User: A tryptophan sits just before the active-site cysteines of this thioredoxin from Pseudomonadota. How does my nanobody meet the surface around it?

Target: MADEIVLHVTEANYEDTVVKCDKPVLLAIGAPWCIDCKRIEPMFMEYAQKYHDKIQFAHCDFDTEAGLNTKFRVRHIPTLLLIRKGEILDTLVEPKKVEAFDEFVQKALKEI

Starting nanobody: EVQLVESGGGVVQPGGSLRLSCAASGFTVSGSNNYWYRQAAGIERELIASINIKGTIRYVDSVKGRFTISRDNSENTMYLQMNSLRAEDTGLYYCAAMVLRGGGGELYWGQGTLVTVSS

The two are predicted to dock like this:
């Protein structure tokens, strides 16, 4: 098991893994066919390895979790959500640069 | 230019049937993920059926066994066959597609077609 520092979020487990999480959650919404989703994956994993003790990193498949994607009002993939206590505090749509992702992670660190 | 145009809505009695169509242009329905949503007055839009690029179909429990999503690639059109309609099925029905854009994806919506189930 890759020691699951990045959780797989589904409609079935969202309450327990995201809403009830005692850390800020950084949730990436994407799909296997999405080239830009694959492009950001190494960076996402690098930050997850670095910050997993303070931020819960997670991913959600847009195709299989359509109820969550409607709830989150996702219109583009990849989309990243910062969630704390079940509330979406910020959204980063289609990050193009490491700097934008880094700033998003720094924002999540302030929500500990 | 991506467009989705729904048709086939109308007034029907409980127990009746309707078939909704969603004509697509600017992309191919088989190369996208396709969805039907509905919205009753005062309620947020809910997903009711989907079919993905691989052909995997999903329904919410409230419509399972009564509604059928499909698509016709030669007509570039999505469908929703609605049988055994109930009053709670009344609402505005939207088709939607997640279309590939520059390596990512973008969700497009139709304008909706009204379905009214009443005696």
């Amino acid at each position: 098991m890759a020691d699951e520092i990045v959780l797989h979020v589904t409609e079935a487990n969202y309450e327990d893994t995201v809403v009830k999480c005692d850390k800020p959650v950084l949730l990436a919404i994407g799909a296997p066919w999405c080239i830009d989703c694959k492009r950001i994956e190494p960076m996402f994993m690098e930050y997850a390895q670095k910050y997993h003790d303070k931020i819960q990193f997670a991913h959600c498949d847009f195709d299989t979790e359509a109820g969550l994607n409607t709830k989150f009002r996702v219109r583009h993939i990849p989309t990243l959500l910062l969630i704390r206590k079940g509330e979406i505090l910020d959204t980063l749509v289609e990050p193009k640069k490491v700097e934008a992702f880094d700033e998003f992670v720094q924002k999540a660190l302030k929500e500990i | 230019e991506v467009q989705l145009v729904e048709s086939g809505g109308g007034v029907v009695q409980p127990g009746g049937s309707l078939r909704l169509s969603c004509a697509a242009s600017g992309f191919t329905v088989s190369g996208s993920n396709n969805y039907w949503y509905r919205q009753a007055a005062g309620i947020e839009r809910e997903l009711i059926a989907s079919i993905n690029i691989k052909g995997t179909i999903r329904y919410v429990d409230s419509v399972k066994g009564r509604f059928t999503i499909s698509r016709d690639n030669s007509e570039n059109t999505m469908y929703l066959q609605m049988n055994s309609l109930r009053a709670e099925d009344t609402g505005l029905y939207y088709c939607a597609a997640m279309v590939l854009r520059g390596g990512g994806g973008e969700l497009y919506w139709g304008q909706g077609t009204l379905v009214t189930v009443s005696s």

Advisor: All structures here, and all verdicts on stronger, weaker or unchanged binding, are computed rather than measured. Numbering is sequential along each chain, with no antibody scheme.

In the binder's CDR3, Met98 and Leu100 rest against that tryptophan, Trp33. The backbone of Gly103, Gly104, Gly105 and Leu107 hydrogen-bonds to target Ile35, Asp36, Ile77 and Arg75. In CDR1, binder Asn33 bonds to target Asp63.

User: What does L107Y do in CDR3?

Advisor: It is predicted to bind worse than the start, which remains the working design. Leucine lies against target Phe62 and Arg75, whereas tyrosine yields no reliable pose. Its ring may be too large there.

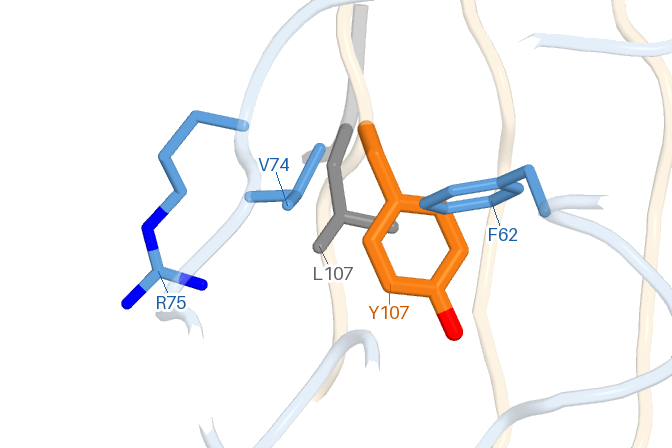
L107Y by target Phe62, Val74 and Arg75, with the old side chain gray, the new one orange and target residues blue. These views use one predicted model apiece and draw its polar contacts as dashes; the description keeps to bonds found in a majority of the models.

User: And G103P, in the same loop?

Advisor: Predicted binding is far worse. Glycine bonds to the backbone of target Ile35 and Asp36; with proline, the binder cannot be placed confidently. Proline's restricted backbone and missing amide hydrogen are plausible causes.

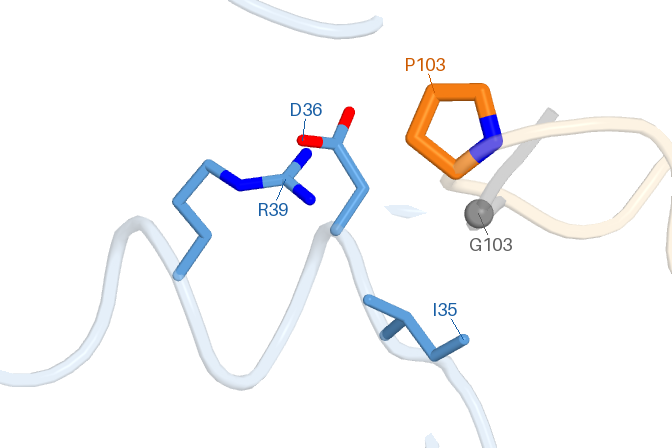
G103P near target Ile35, Asp36 and Arg39.

User: What about N52L in CDR2?

Advisor: This design is predicted to bind better and becomes the working design. Asparagine has no lasting target contact, while leucine leans on target Asp63, probably covering more surface.

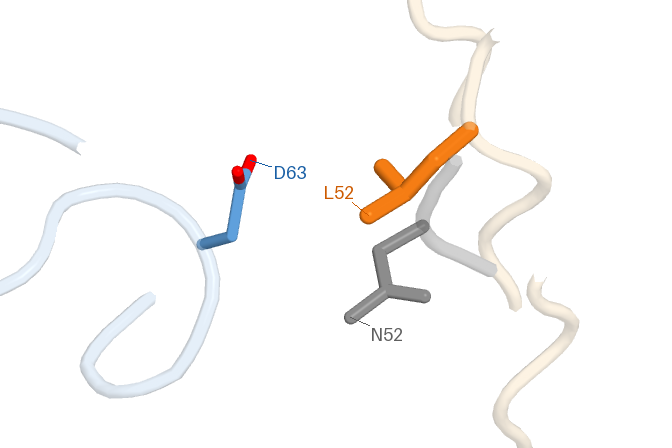
N52L beside target Asp63.

User: How does N33Y fare in CDR1?

Advisor: It is expected to bind worse. In the working design, binder Asn33 only grazes target Trp33 and Asp63. Tyrosine reaches the tryptophan, but binder Tyr35 loses contact with target Phe62, suggesting that the bulk disturbs nearby packing.

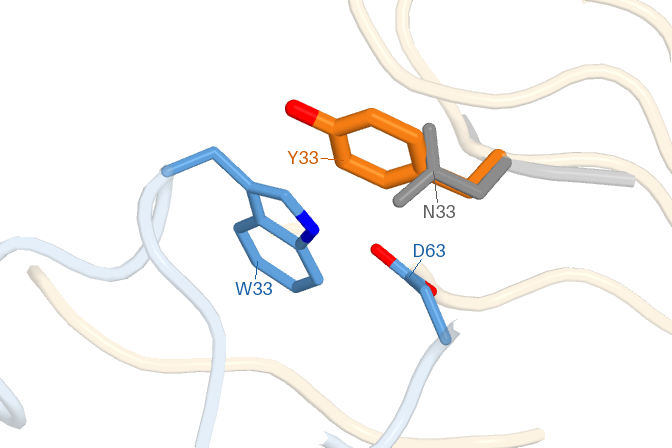
N33Y with target Trp33 and Asp63.

User: And M98R in CDR3?

Advisor: The prediction is worse binding. Methionine nestles among target Trp33, Phe62 and Ile77. With arginine the pose changes: it touches target Phe62 and Ala66 and bonds to Asn69, Thr70 and the Phe62 backbone. A charge seems ill suited to the original hydrophobic patch.

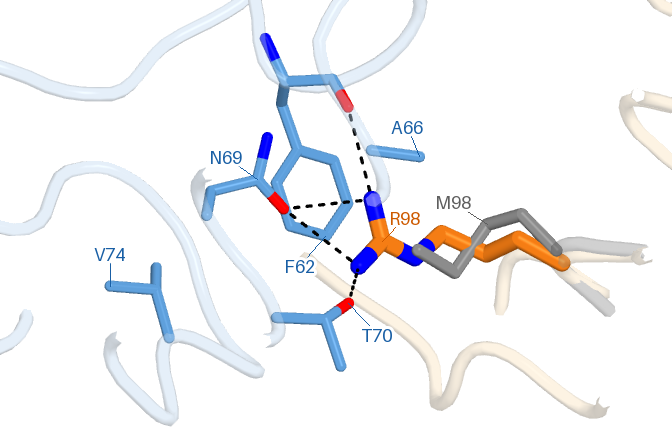
M98R near target Phe62, Ala66, Asn69 and Thr70, with the old binder laid onto the new pose.

User: What happens with G103N?

Advisor: The design is predicted to bind far worse. Asparagine keeps the backbone bonds to target Ile35 and Asp36 and adds packing, while binder Asn33 and Tyr37 gain bonds to target Asp63 and Thr70. However, binder Gly104 loses its bond to target Asp36. Together with proline's result, this suggests the loop's shape depends on glycine.

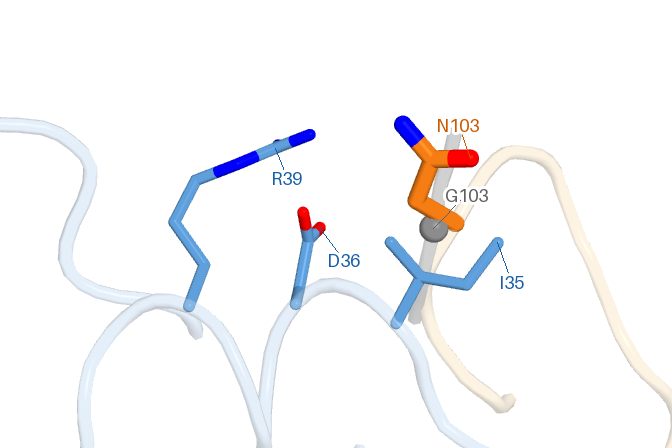
G103N near target Ile35, Asp36 and Arg39.

User: And next door, G104H?

Advisor: Much worse binding is predicted. Histidine touches target Asp36 and bonds to Glu94, but glycine's backbone bond to Asp36 disappears. The new contacts apparently cannot replace it.

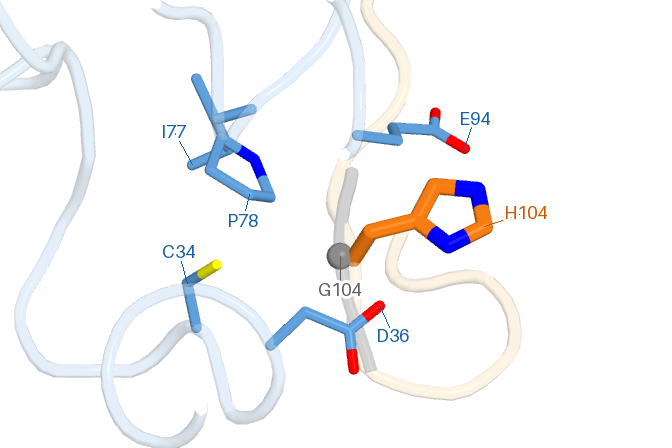
G104H among target Cys34, Asp36, Ile77 and Glu94.

User: What does G102H do in that loop?

Advisor: It is predicted to bind far worse. Both residues merely brush target Asp36, so the contacts do not explain the loss.

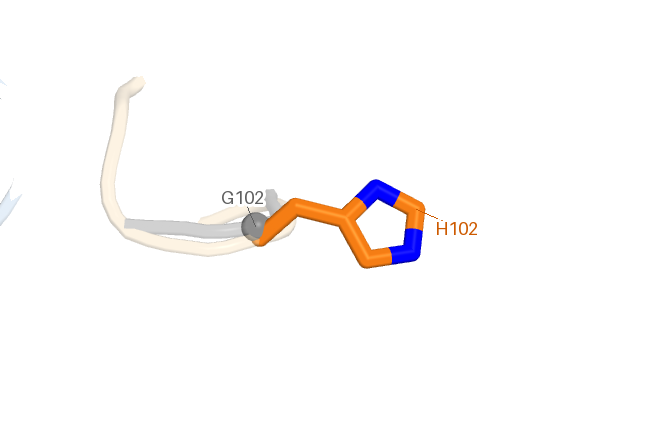
G102H, with no target residue near enough to draw.

User: How about G105Y?

Advisor: Modelled binding is far worse. Tyrosine retains glycine's backbone bond to target Ile77 and presses against Trp33, Cys34 and Ile77. Meanwhile, binder Tyr35 leaves target Phe62, Leu100 leaves target Trp33, and Gly103 loses its bond to target Ile35. The ring may wedge the surfaces apart.

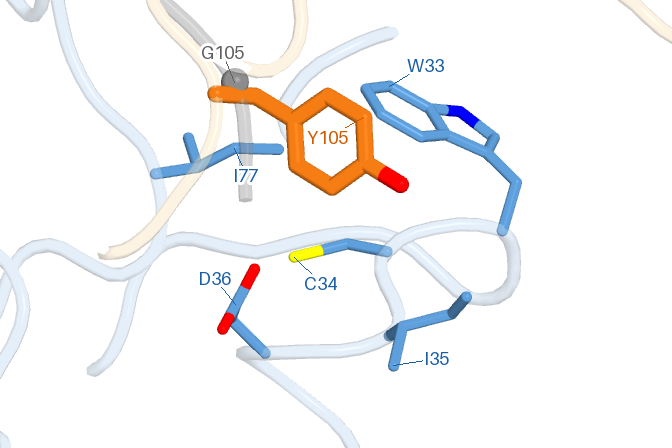
G105Y by target Trp33, Cys34, Ile35 and Ile77.

User: And L107E?

Advisor: That change is predicted to make binding far worse. Leucine's contacts with target Phe62 and Arg75 give way to an uncertain pose. Although glutamate could in principle pair with arginine, this spot seems to need nonpolar packing.

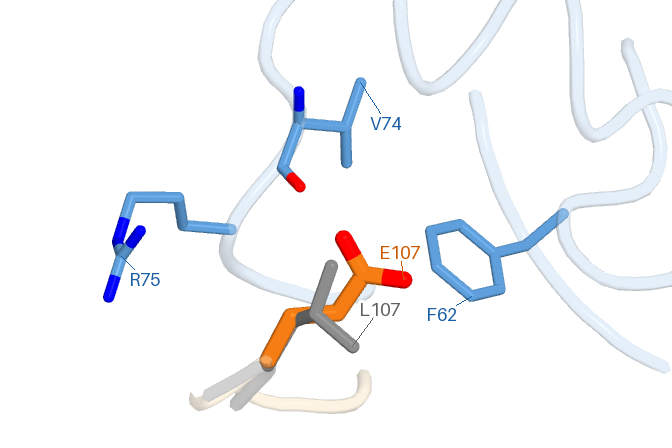
L107E laid onto the earlier design's pose, by target Phe62, Val74 and Arg75.

User: What about G105I?

Advisor: It is expected to bind much worse, and no dependable pose emerges. A branched side chain may prevent the close approach that lets glycine bond to target Ile77.

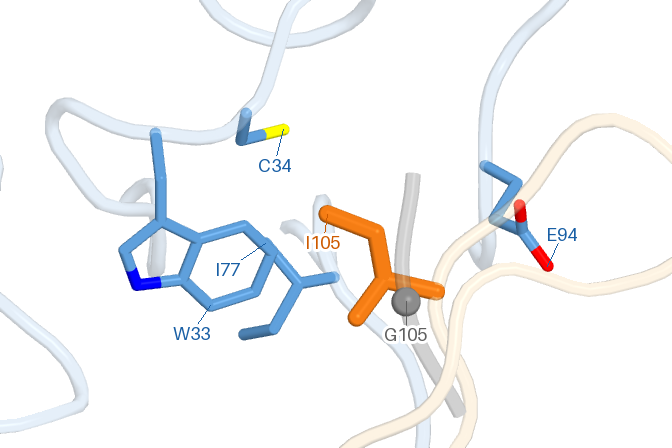
G105I laid onto the earlier design's pose, near target Trp33, Cys34 and Ile77.

User: And G104D?

Advisor: Predicted binding is far worse, with no trustworthy pose. Aspartate may repel target Asp36, glycine's bonding partner, though histidine's result suggests a broader problem with side chains here.

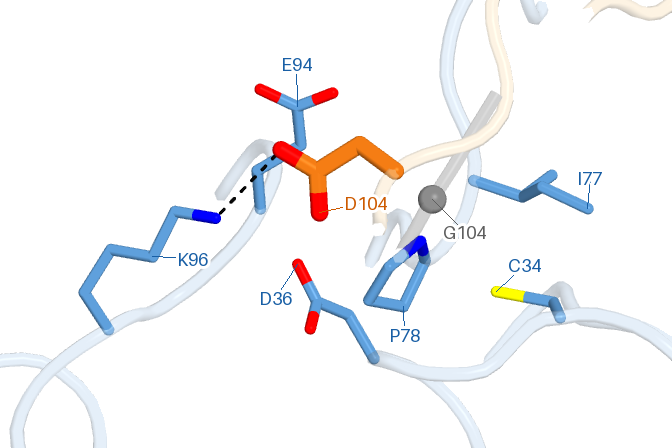
G104D near target Asp36, Glu94 and Lys96.

User: What does L52G do?

Advisor: The design is predicted to bind worse. Leucine's contact with target Asp63 vanishes, although binder Asn33 gains one with target Trp33. As with the original asparagine, the missing packing probably matters.

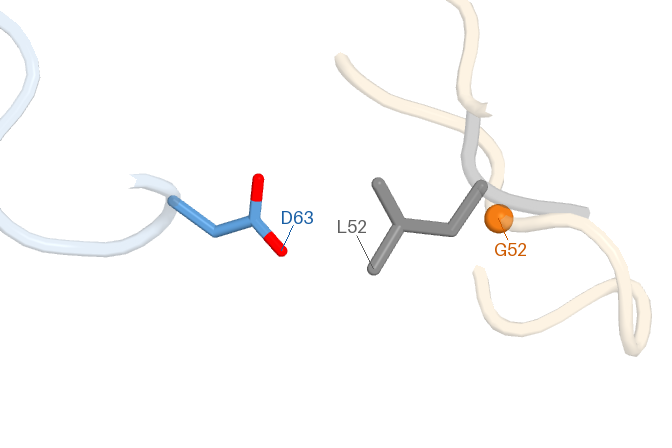
L52G beside target Asp63.

User: How does G105H fare?

Advisor: Far worse binding is expected. Glycine pairs with the backbone of target Ile77, but histidine leaves the binder's placement uncertain, perhaps for lack of room.

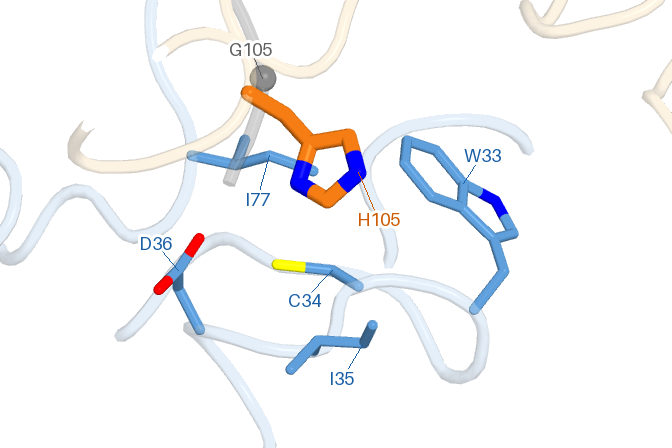
G105H by target Trp33, Cys34, Asp36 and Ile77.

User: And G105N?

Advisor: This too is predicted to bind far worse, without a reliable pose to show the bond to target Ile77. Aromatic, branched and small polar replacements all lose, suggesting that this position has little space for any side chain.

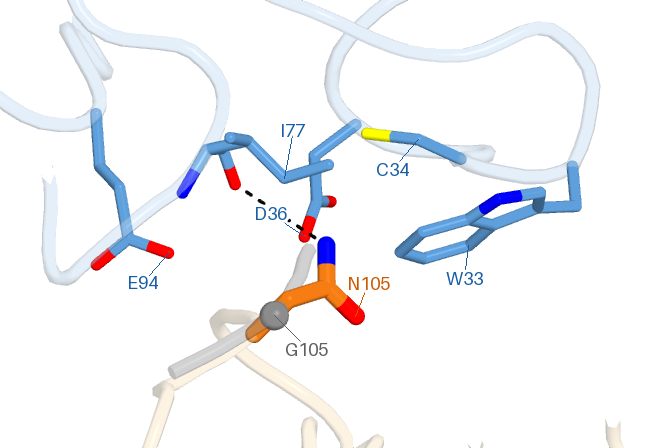
G105N near target Trp33, Cys34, Asp36 and Ile77.

User: What about N33S?

Advisor: It is predicted to bind better, making N33S/N52L the working design. Serine hydrogen-bonds to target Asp63, which asparagine only skims. Binder Tyr35 and Leu47 gain contacts with target Ala66 and Gly67, and binder Tyr37 bonds to the Ala66 backbone. Unlike tyrosine, a smaller residue may let this face settle closer.

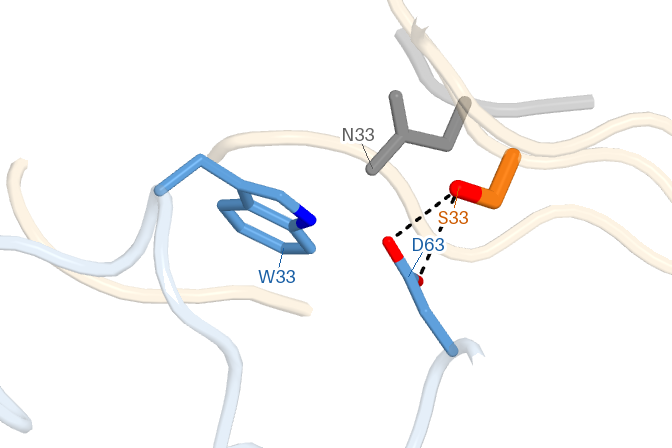
N33S with target Trp33 and Asp63.

User: And L100P in CDR3?

Advisor: Better binding is predicted, and the change joins the working design. Both residues lie against target Trp33, so the contacts alone do not explain it. Proline often stacks well on aromatic rings and may also steady the loop.

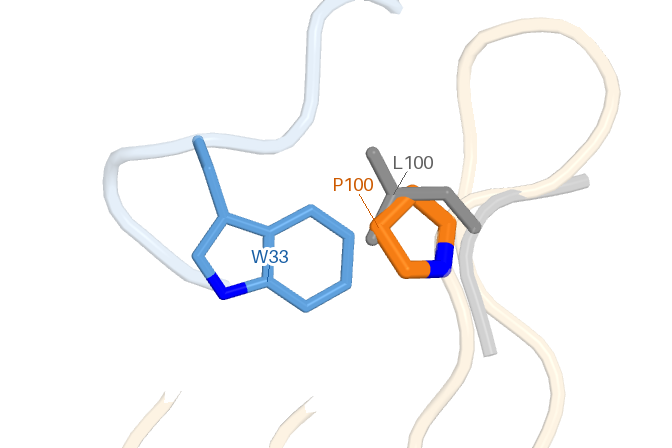
L100P beside target Trp33.

User: What does I53R do in CDR2?

Advisor: Predicted binding is about the same, so isoleucine stays. Either side chain touches target Trp33, arginine presumably through its aliphatic stem, though binder Leu107 loses a bond to target Arg75.

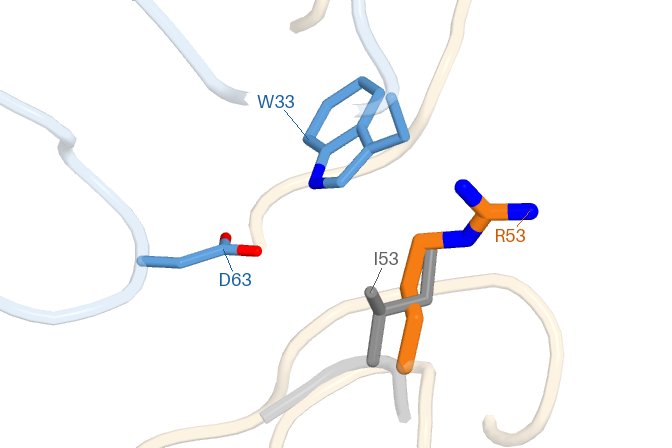
I53R near target Trp33 and Asp63.

User: And L107P?

Advisor: It is predicted to bind far worse. Proline still touches target Phe62 and Arg75 but loses leucine's backbone bonds to Arg75, probably in part because it has no amide hydrogen. Binder Tyr35 and Gly104 also lose their holds on target Phe62 and Asp36. New contacts from binder Arg45 and Glu106 to target Thr70 and His76 do not compensate.

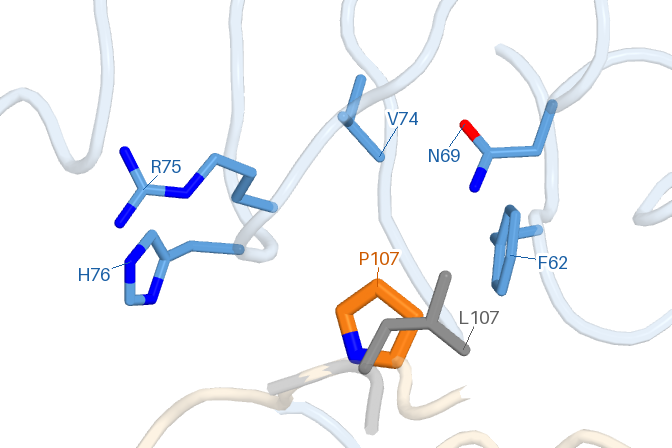
L107P by target Phe62, Arg75 and His76.

User: Which design is best overall, and what does this target want?

Advisor: The best is N33S/N52L/L100P, predicted to bind far better than the start.

Its sequence: EVQLVESGGGVVQPGGSLRLSCAASGFTVSGSSNYWYRQAAGIERELIASILIKGTIRYVDSVKGRFTISRDNSENTMYLQMNSLRAEDTGLYYCAAMVPRGGGGELYWGQGTLVTVSS

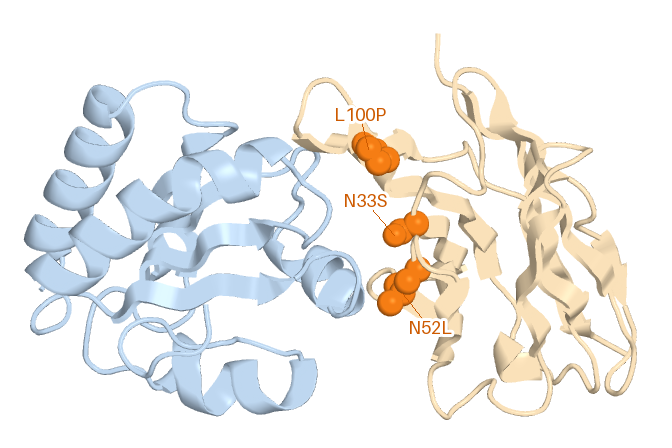
The whole final complex, with the target pale blue, the binder pale orange and the changed side chains as orange spheres.

The predictions favor a CDR3 that grips through its backbone, with Gly103, Gly104 and Gly105 bonding to target Ile35, Asp36 and Ile77. Gly102 is preferred too, despite little contact. Around them, nonpolar side chains do best: Met98 among target Trp33, Phe62 and Ile77, Pro100 on Trp33, and Leu107 against Phe62 with its backbone free to bond to Arg75. At target Asp63, the preference is for small, polar Ser33 and the packing of Leu52, while binder position 53 accepts isoleucine or arginine.

They disfavor side chains in the glycine stretch, bulk at binder position 33, arginine at 98, and tyrosine, glutamate or proline at 107. Added contacts generally fail to pay when they cost existing backbone bonds or nearby packing.